The target is a PaaI family thioesterase from Mesobacillus maritimus, with the sequence: MSLIESYEAIPYWKLIGIKVDSVEENSARIKLNIHEDLLNGNDILHGGVVTSLLDAVMGINLKLNIGEASYATVSLTSQFLKAVKADETIFATAVPVQKGRSIACMEARLFNQNGDIIGMGIGTFKIRQPK

The starting design is a 66-residue minibinder, with the sequence: RRRMTEAEAYREDRALLRLLQAALDILEAYMDYGFDEDDDDDDADELRQFIETLEEYIDELEERLQ

The site is a face of β-strands bordered by loops. On the target, Met120 and Ile122 form a hydrophobic patch, flanked by the polar Ser75, Thr77, Gln79 and Thr124 and the charged Glu107 and Arg109. The binder lays its first helix across this face, while its second helix meets the target around Val97 to Cys105 and its N-terminal loop reaches Asn114 to Asp116. All structures and binding outcomes described here are predicted, not measured.

The first step combines the binder mutations Glu12→Gln and Leu16→Met, and the variant scores below the starting design, which remains the incumbent. Both positions lie in the first helix. Gln12 still hydrogen-bonds to target Arg109 but cannot form the original salt bridge, while Met16 keeps the leucine's contacts and adds target Met120. Binder Arg1 also loses its contacts. The missing charge pair is a plausible cause, although the two mutations are not separated.

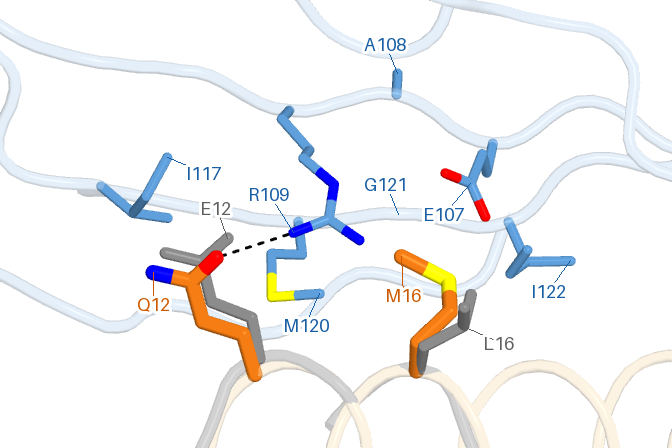
Glu12→Gln and Leu16→Met near target Glu107, Arg109, Met120 and Ile122, with old side chains in gray, new ones in orange and target residues in blue. These views use one predicted model apiece and draw its polar contacts as dashes; some don't hold up in repeat predictions, and the text doesn't count them.

Arg1→Glu with Ala15→Lys sends computed binding sharply down. In the incumbent, Arg1 rests against target Phe111 and hydrogen-bonds to the backbone of Gly115, and Ala15 sits against target Met120. The variant cannot be placed reliably, so any explanation is inferred: glutamate may be repelled by target Asp116, and a long, charged lysine may fit poorly where a methyl group meets the hydrophobic patch.

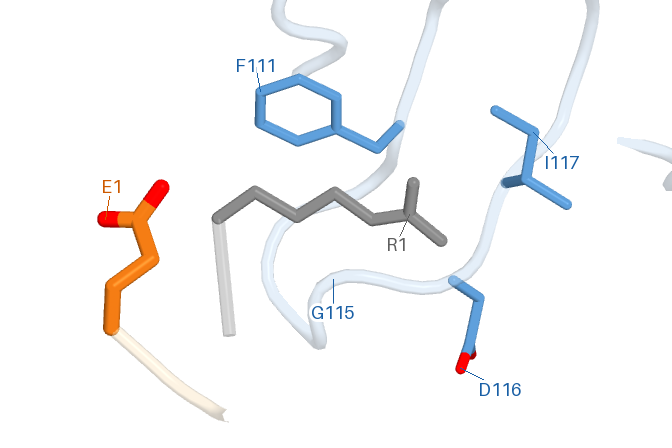
Arg1→Glu, with the variant laid onto the incumbent's pose, beside target Phe111, Gly115, Asp116 and Ile117.

The next step, Arg1→Gln with Leu27→Ile, is predicted to destabilize the complex. Leu27, in the first helix, ordinarily touches target Thr124, and a β-branched isoleucine might not reproduce that fit. Glutamine, meanwhile, lacks the flat guanidinium group that can lie against an aromatic ring. No dependable pose emerges, and the cost cannot be assigned to either mutation.

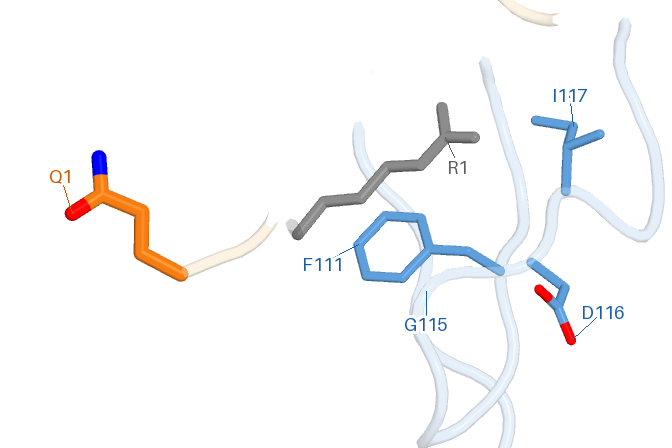
Arg1→Gln, superimposed on the incumbent's pose, with target Phe111, Gly115, Asp116 and Ile117.

With Arg1→Ser alone, the modelled interface deteriorates. Serine makes no lasting contact with the target, and the neighbouring binder Arg2 stops packing against target Gly115. This single mutation suggests that Arg1 helps hold the N-terminal loop in place, and that its contacts outweigh any repulsion from the nearby positive charge of target Arg109.

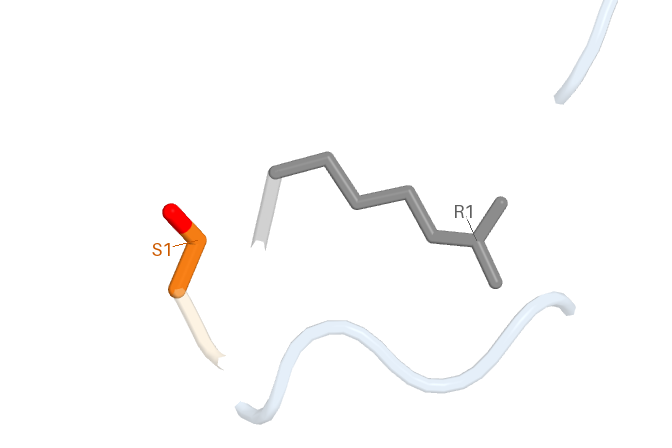
Arg1→Ser, with the old binder laid onto the new pose and no target residue close enough to be drawn.

Glu55→Asp leaves computed binding essentially unchanged, and the incumbent stays. Neither side chain at this second-helix position engages the target steadily, so shortening it while keeping its charge probably matters little. A new contact between binder Arg2 and target Asn114 brings no evident benefit.

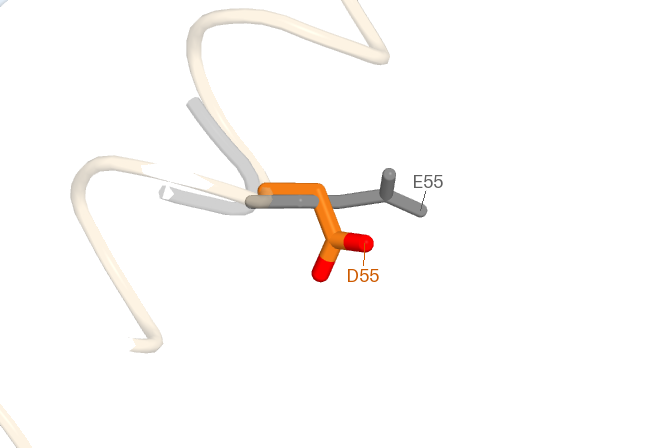
Glu55→Asp, with no target residue near enough to appear.

Ala15→His together with Leu20→Trp makes the design far less likely to bind, by the model. The original residues face hydrophobic target side chains, Ala15 meeting Met120 and Leu20 meeting Val97 and Ile122. Both replacements introduce bulky rings, and the prediction no longer settles on a binding mode. Crowding beneath the first helix is a reasonable inference, though either ring could be responsible.

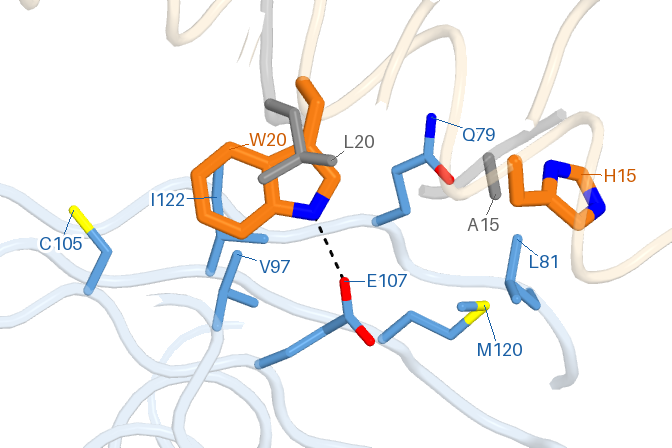
Ala15→His and Leu20→Trp among target residues including Leu81, Val97, Met120 and Ile122.

The pair Leu16→Phe and Leu54→Lys scores far below the incumbent. Before the change, Leu16 lies against target Glu107 and Ile122, and Leu54, in the second helix, has a backbone hydrogen bond with target Gln98. Afterwards there is no trustworthy pose to inspect. Phenylalanine may be too large and rigid for its space, and lysine may disturb hydrophobic packing around the second helix.

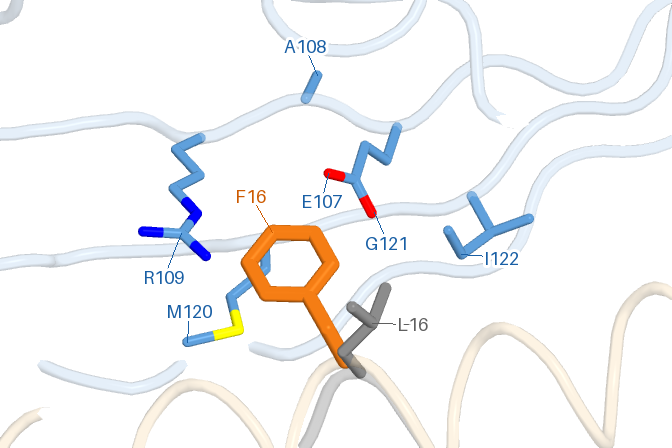
Leu16→Phe beside target Glu107, Arg109, Met120 and Ile122.

Glu46→Leu is predicted to destabilize the complex severely. From the second helix, Glu46 hydrogen-bonds to the backbone of target Arg101 and Ser102, and also to the serine side chain. A carboxylate is well suited to gathering the amide and hydroxyl donors of such a loop, whereas a leucine side chain can accept no hydrogen bonds. Since this mutation alone leaves the binder without a reliable placement, Glu46 appears to be a principal anchor.

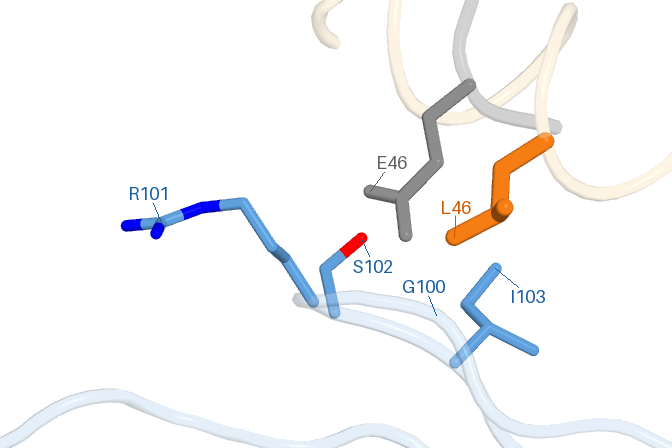
Glu46→Leu at target Gly100, Arg101, Ser102 and Ile103.

Ile26→Glu scores level with the incumbent and is not retained. Glutamate touches target Ser75 as isoleucine does, suggesting that this polar margin tolerates a charge on the first helix. Elsewhere, binder Ala22 gains contact with target Thr77, Leu16 leaves target Ile122, and Phe50 and Leu54 lose their backbone hydrogen bonds with target Gln98, all with little net effect.

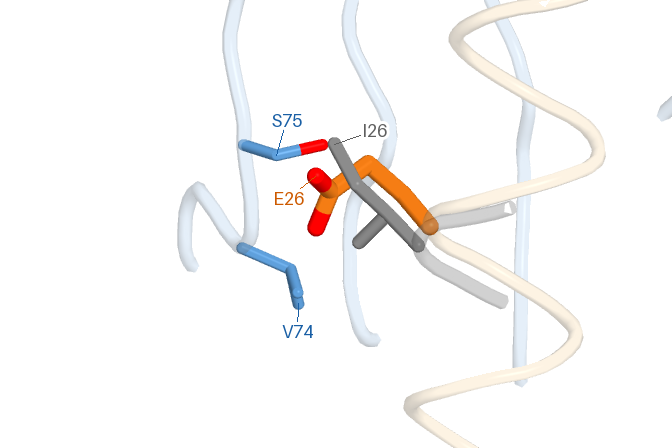
Ile26→Glu next to target Val74 and Ser75.

After Gln49→Arg, computed binding holds steady, and the mutation is set aside. Neither residue at this second-helix position has a persistent partner on the target, so the added positive charge apparently finds nothing to act on.

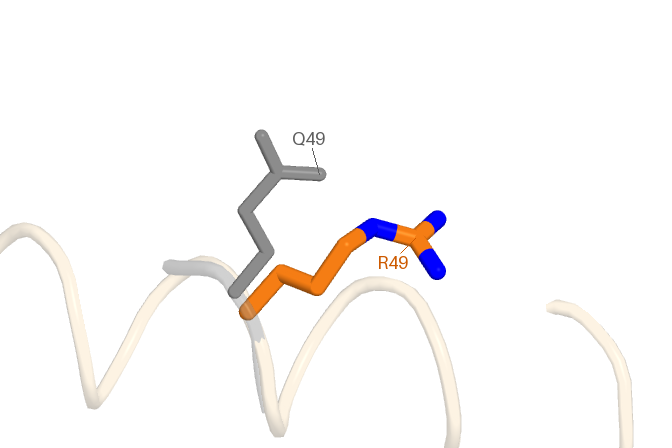
Gln49→Arg, with no target residue within drawing range.

Leu19→Ala makes the design less likely to bind, by the model. Leu19 reaches from the first helix into the middle of the site, touching target Thr77, Gln79, Met120, Gly121 and Ile122. Because glycine has no side chain, it presumably leaves a hollow for the leucine to fill. Alanine is probably too short to do so, and the variant's position on the target becomes uncertain.

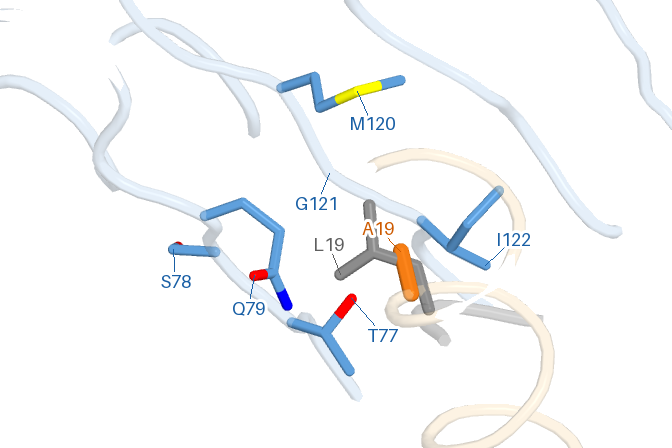
Leu19→Ala over target Thr77 to Gln79 and Met120 to Ile122.

With Leu19→Glu, computed binding goes down. Glutamate has the reach that alanine lacks, yet it too yields no reliable pose. In the leucine's place its carboxylate would be partly stripped of water, with no positive partner among the residues that leucine touches. Taken together, the two substitutions suggest that position 19 needs both bulk and nonpolar character.

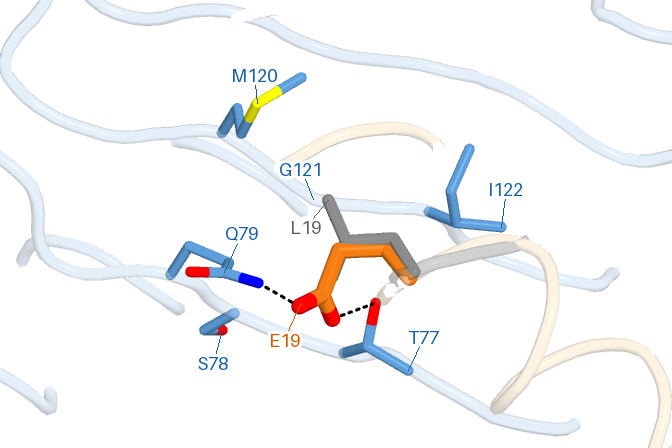
Leu19→Glu facing target Thr77, Gln79, Met120, Gly121 and Ile122.

The step combining Arg2→Tyr and Glu12→Ile scores below the incumbent. Tyr2 lies against target Gly115 and Asp116 but gives up the arginine's salt bridge to Asp116 and its hydrogen bond to the Asn114 backbone. Ile12 preserves packing with target Ile117 and Met120 but loses the salt bridge to Arg109. Binder Leu16 gains target Met120 and Arg1 disengages, as in the variant containing Gln12. Packing alone seems a poor substitute for these charge pairs, although their individual contributions remain unresolved.

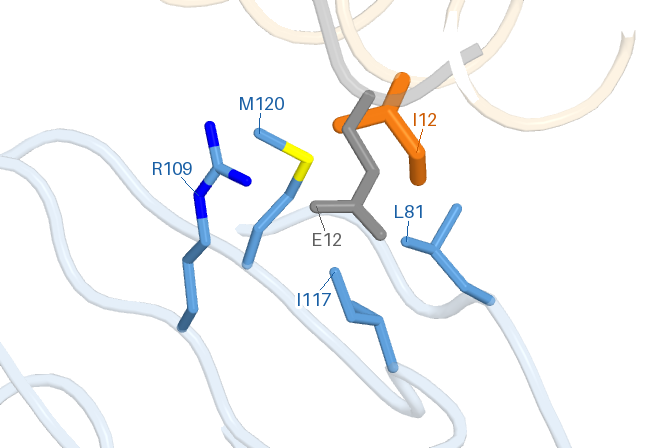
Glu12→Ile with target Leu81, Arg109, Ile117 and Met120.

Phe50→Val is predicted to stabilize the complex greatly, and the variant becomes the incumbent. In the second helix, phenylalanine touches target Gln98, Lys99, Ile103, Ala104 and Cys105; valine reaches only Gln98 and Cys105, without the earlier backbone hydrogen bond. The first helix also changes partners: Ala15, Leu16 and Ala23 gain target Leu81, Met120 and Ile122, respectively, while Leu16 leaves Glu107 and Ile122, and Leu20 leaves Val97. The local contacts do not explain the gain. One possibility is that removing the large ring lets both helices settle more comfortably on the strands.

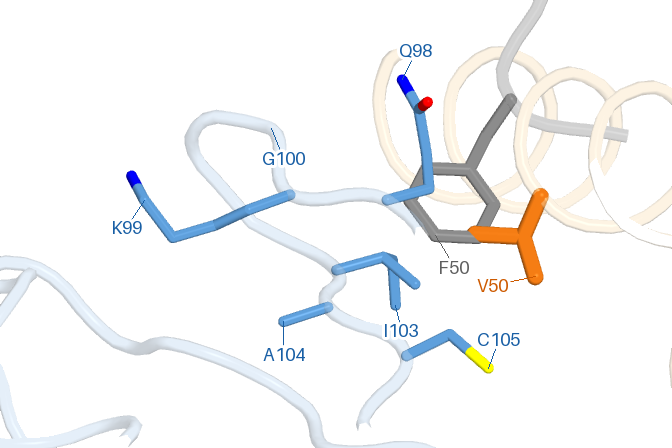
Phe50→Val beside target Gln98 to Gly100 and Ile103 to Cys105.

On this Val50 background, Leu19→Ile with Ala23→Glu raises computed binding, and both mutations are carried forward. Ile19 keeps the leucine's contacts, apart from one with target Ser78 that is present in this background. Glu23 stays against target Ile122, like the alanine, and adds hydrogen bonds to Ser75, Thr77 and Thr124, whose hydroxyl groups are natural partners for a carboxylate. Binder Arg18 also gains a hydrogen bond to target Gln79. The polar network is an attractive explanation, but neither mutation is tested alone.

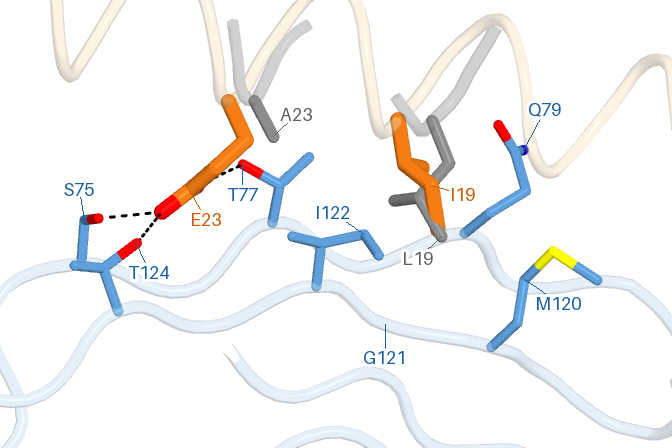
Leu19→Ile and Ala23→Glu with target Ser75, Thr77, Gln79, Met120, Ile122 and Thr124.

Asp42→Glu with Gln49→Ala scores about the same as the new incumbent, which is kept. In the second helix, Asp42 only grazes target Ser102, and the longer glutamate rests against Arg101 instead. Position 49 merely brushes target Gln98 with either side chain. Both positions appear peripheral, in keeping with the neutral result for Gln49→Arg.

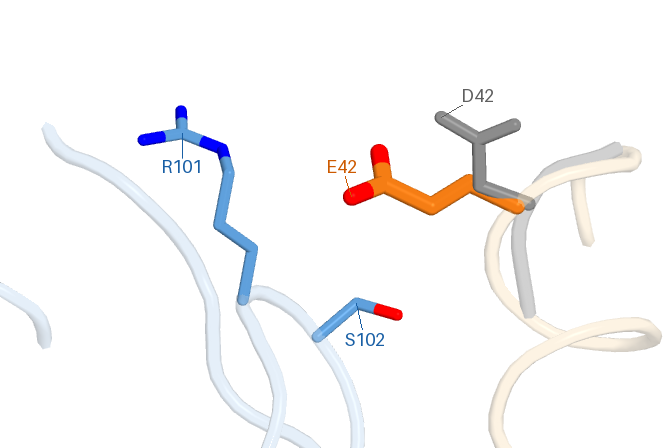
Asp42→Glu near target Arg101 and Ser102.

Ala22→Glu with Phe35→Leu leaves the modelled interface about as favorable as before, and neither mutation is adopted. Glu22 makes fuller contact with target Thr77 than alanine does, while position 35, in a binder loop, has no sustained target contact in either form. Binder Leu47 also picks up target Ile103. Additional contact evidently does not guarantee a predicted gain.

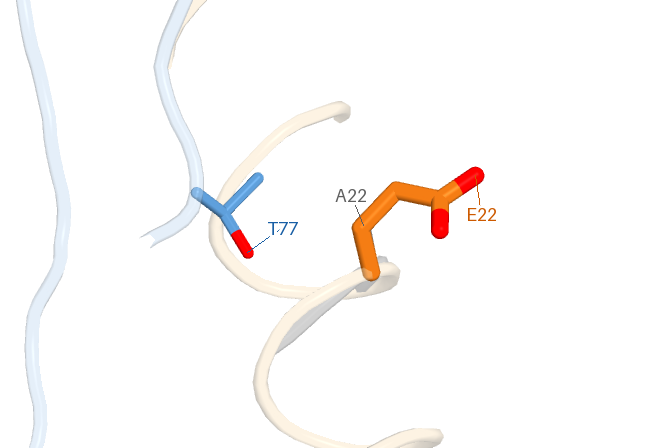
Ala22→Glu against target Thr77.

The best design overall therefore carries Leu19→Ile, Ala23→Glu and Phe50→Val. It scores far above the starting design, and its interface is predicted with confidence. Its sequence is: RRRMTEAEAYREDRALLRILQAELDILEAYMDYGFDEDDDDDDADELRQVIETLEEYIDELEERLQ

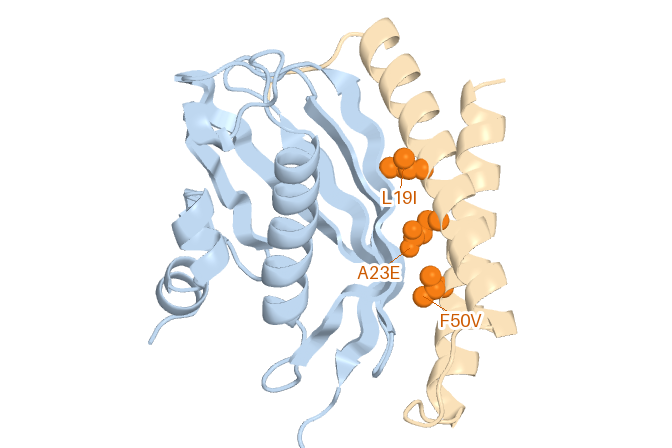
The final complex, with the target in pale blue, the binder in pale orange and the side chains that differ from the start as orange spheres.

Against this target, the predictions favor a first helix with closely fitting nonpolar side chains over target Met120, Gly121 and Ile122. Binder position 19 is central and is best served by leucine or isoleucine among the residues tried, with Ala15, Leu16 and Leu20 packing around it. On the second helix, the compact valine is strongly preferred to phenylalanine at position 50, opposite target Gln98 and Cys105.

Around this core, the predictions favor polar side chains with specific partners. The clearest cases are binder Glu46, hydrogen-bonded to the target's Arg101 and Ser102 loop, and Arg1, against target Phe111 and Gly115. Paired mutations also support Glu23 among the target hydroxyls of Ser75, Thr77 and Thr124, and the salt bridges from Glu12 to target Arg109 and from Arg2 to target Asp116. Binder positions 22, 26, 35, 42, 49 and 55 tolerate the substitutions tried. The changes to avoid, by the model, are shrinking or charging position 19, making position 46 hydrophobic and replacing Arg1; less certainly, the same holds for removing those two salt bridges or crowding positions 15, 16 and 20 with larger side chains.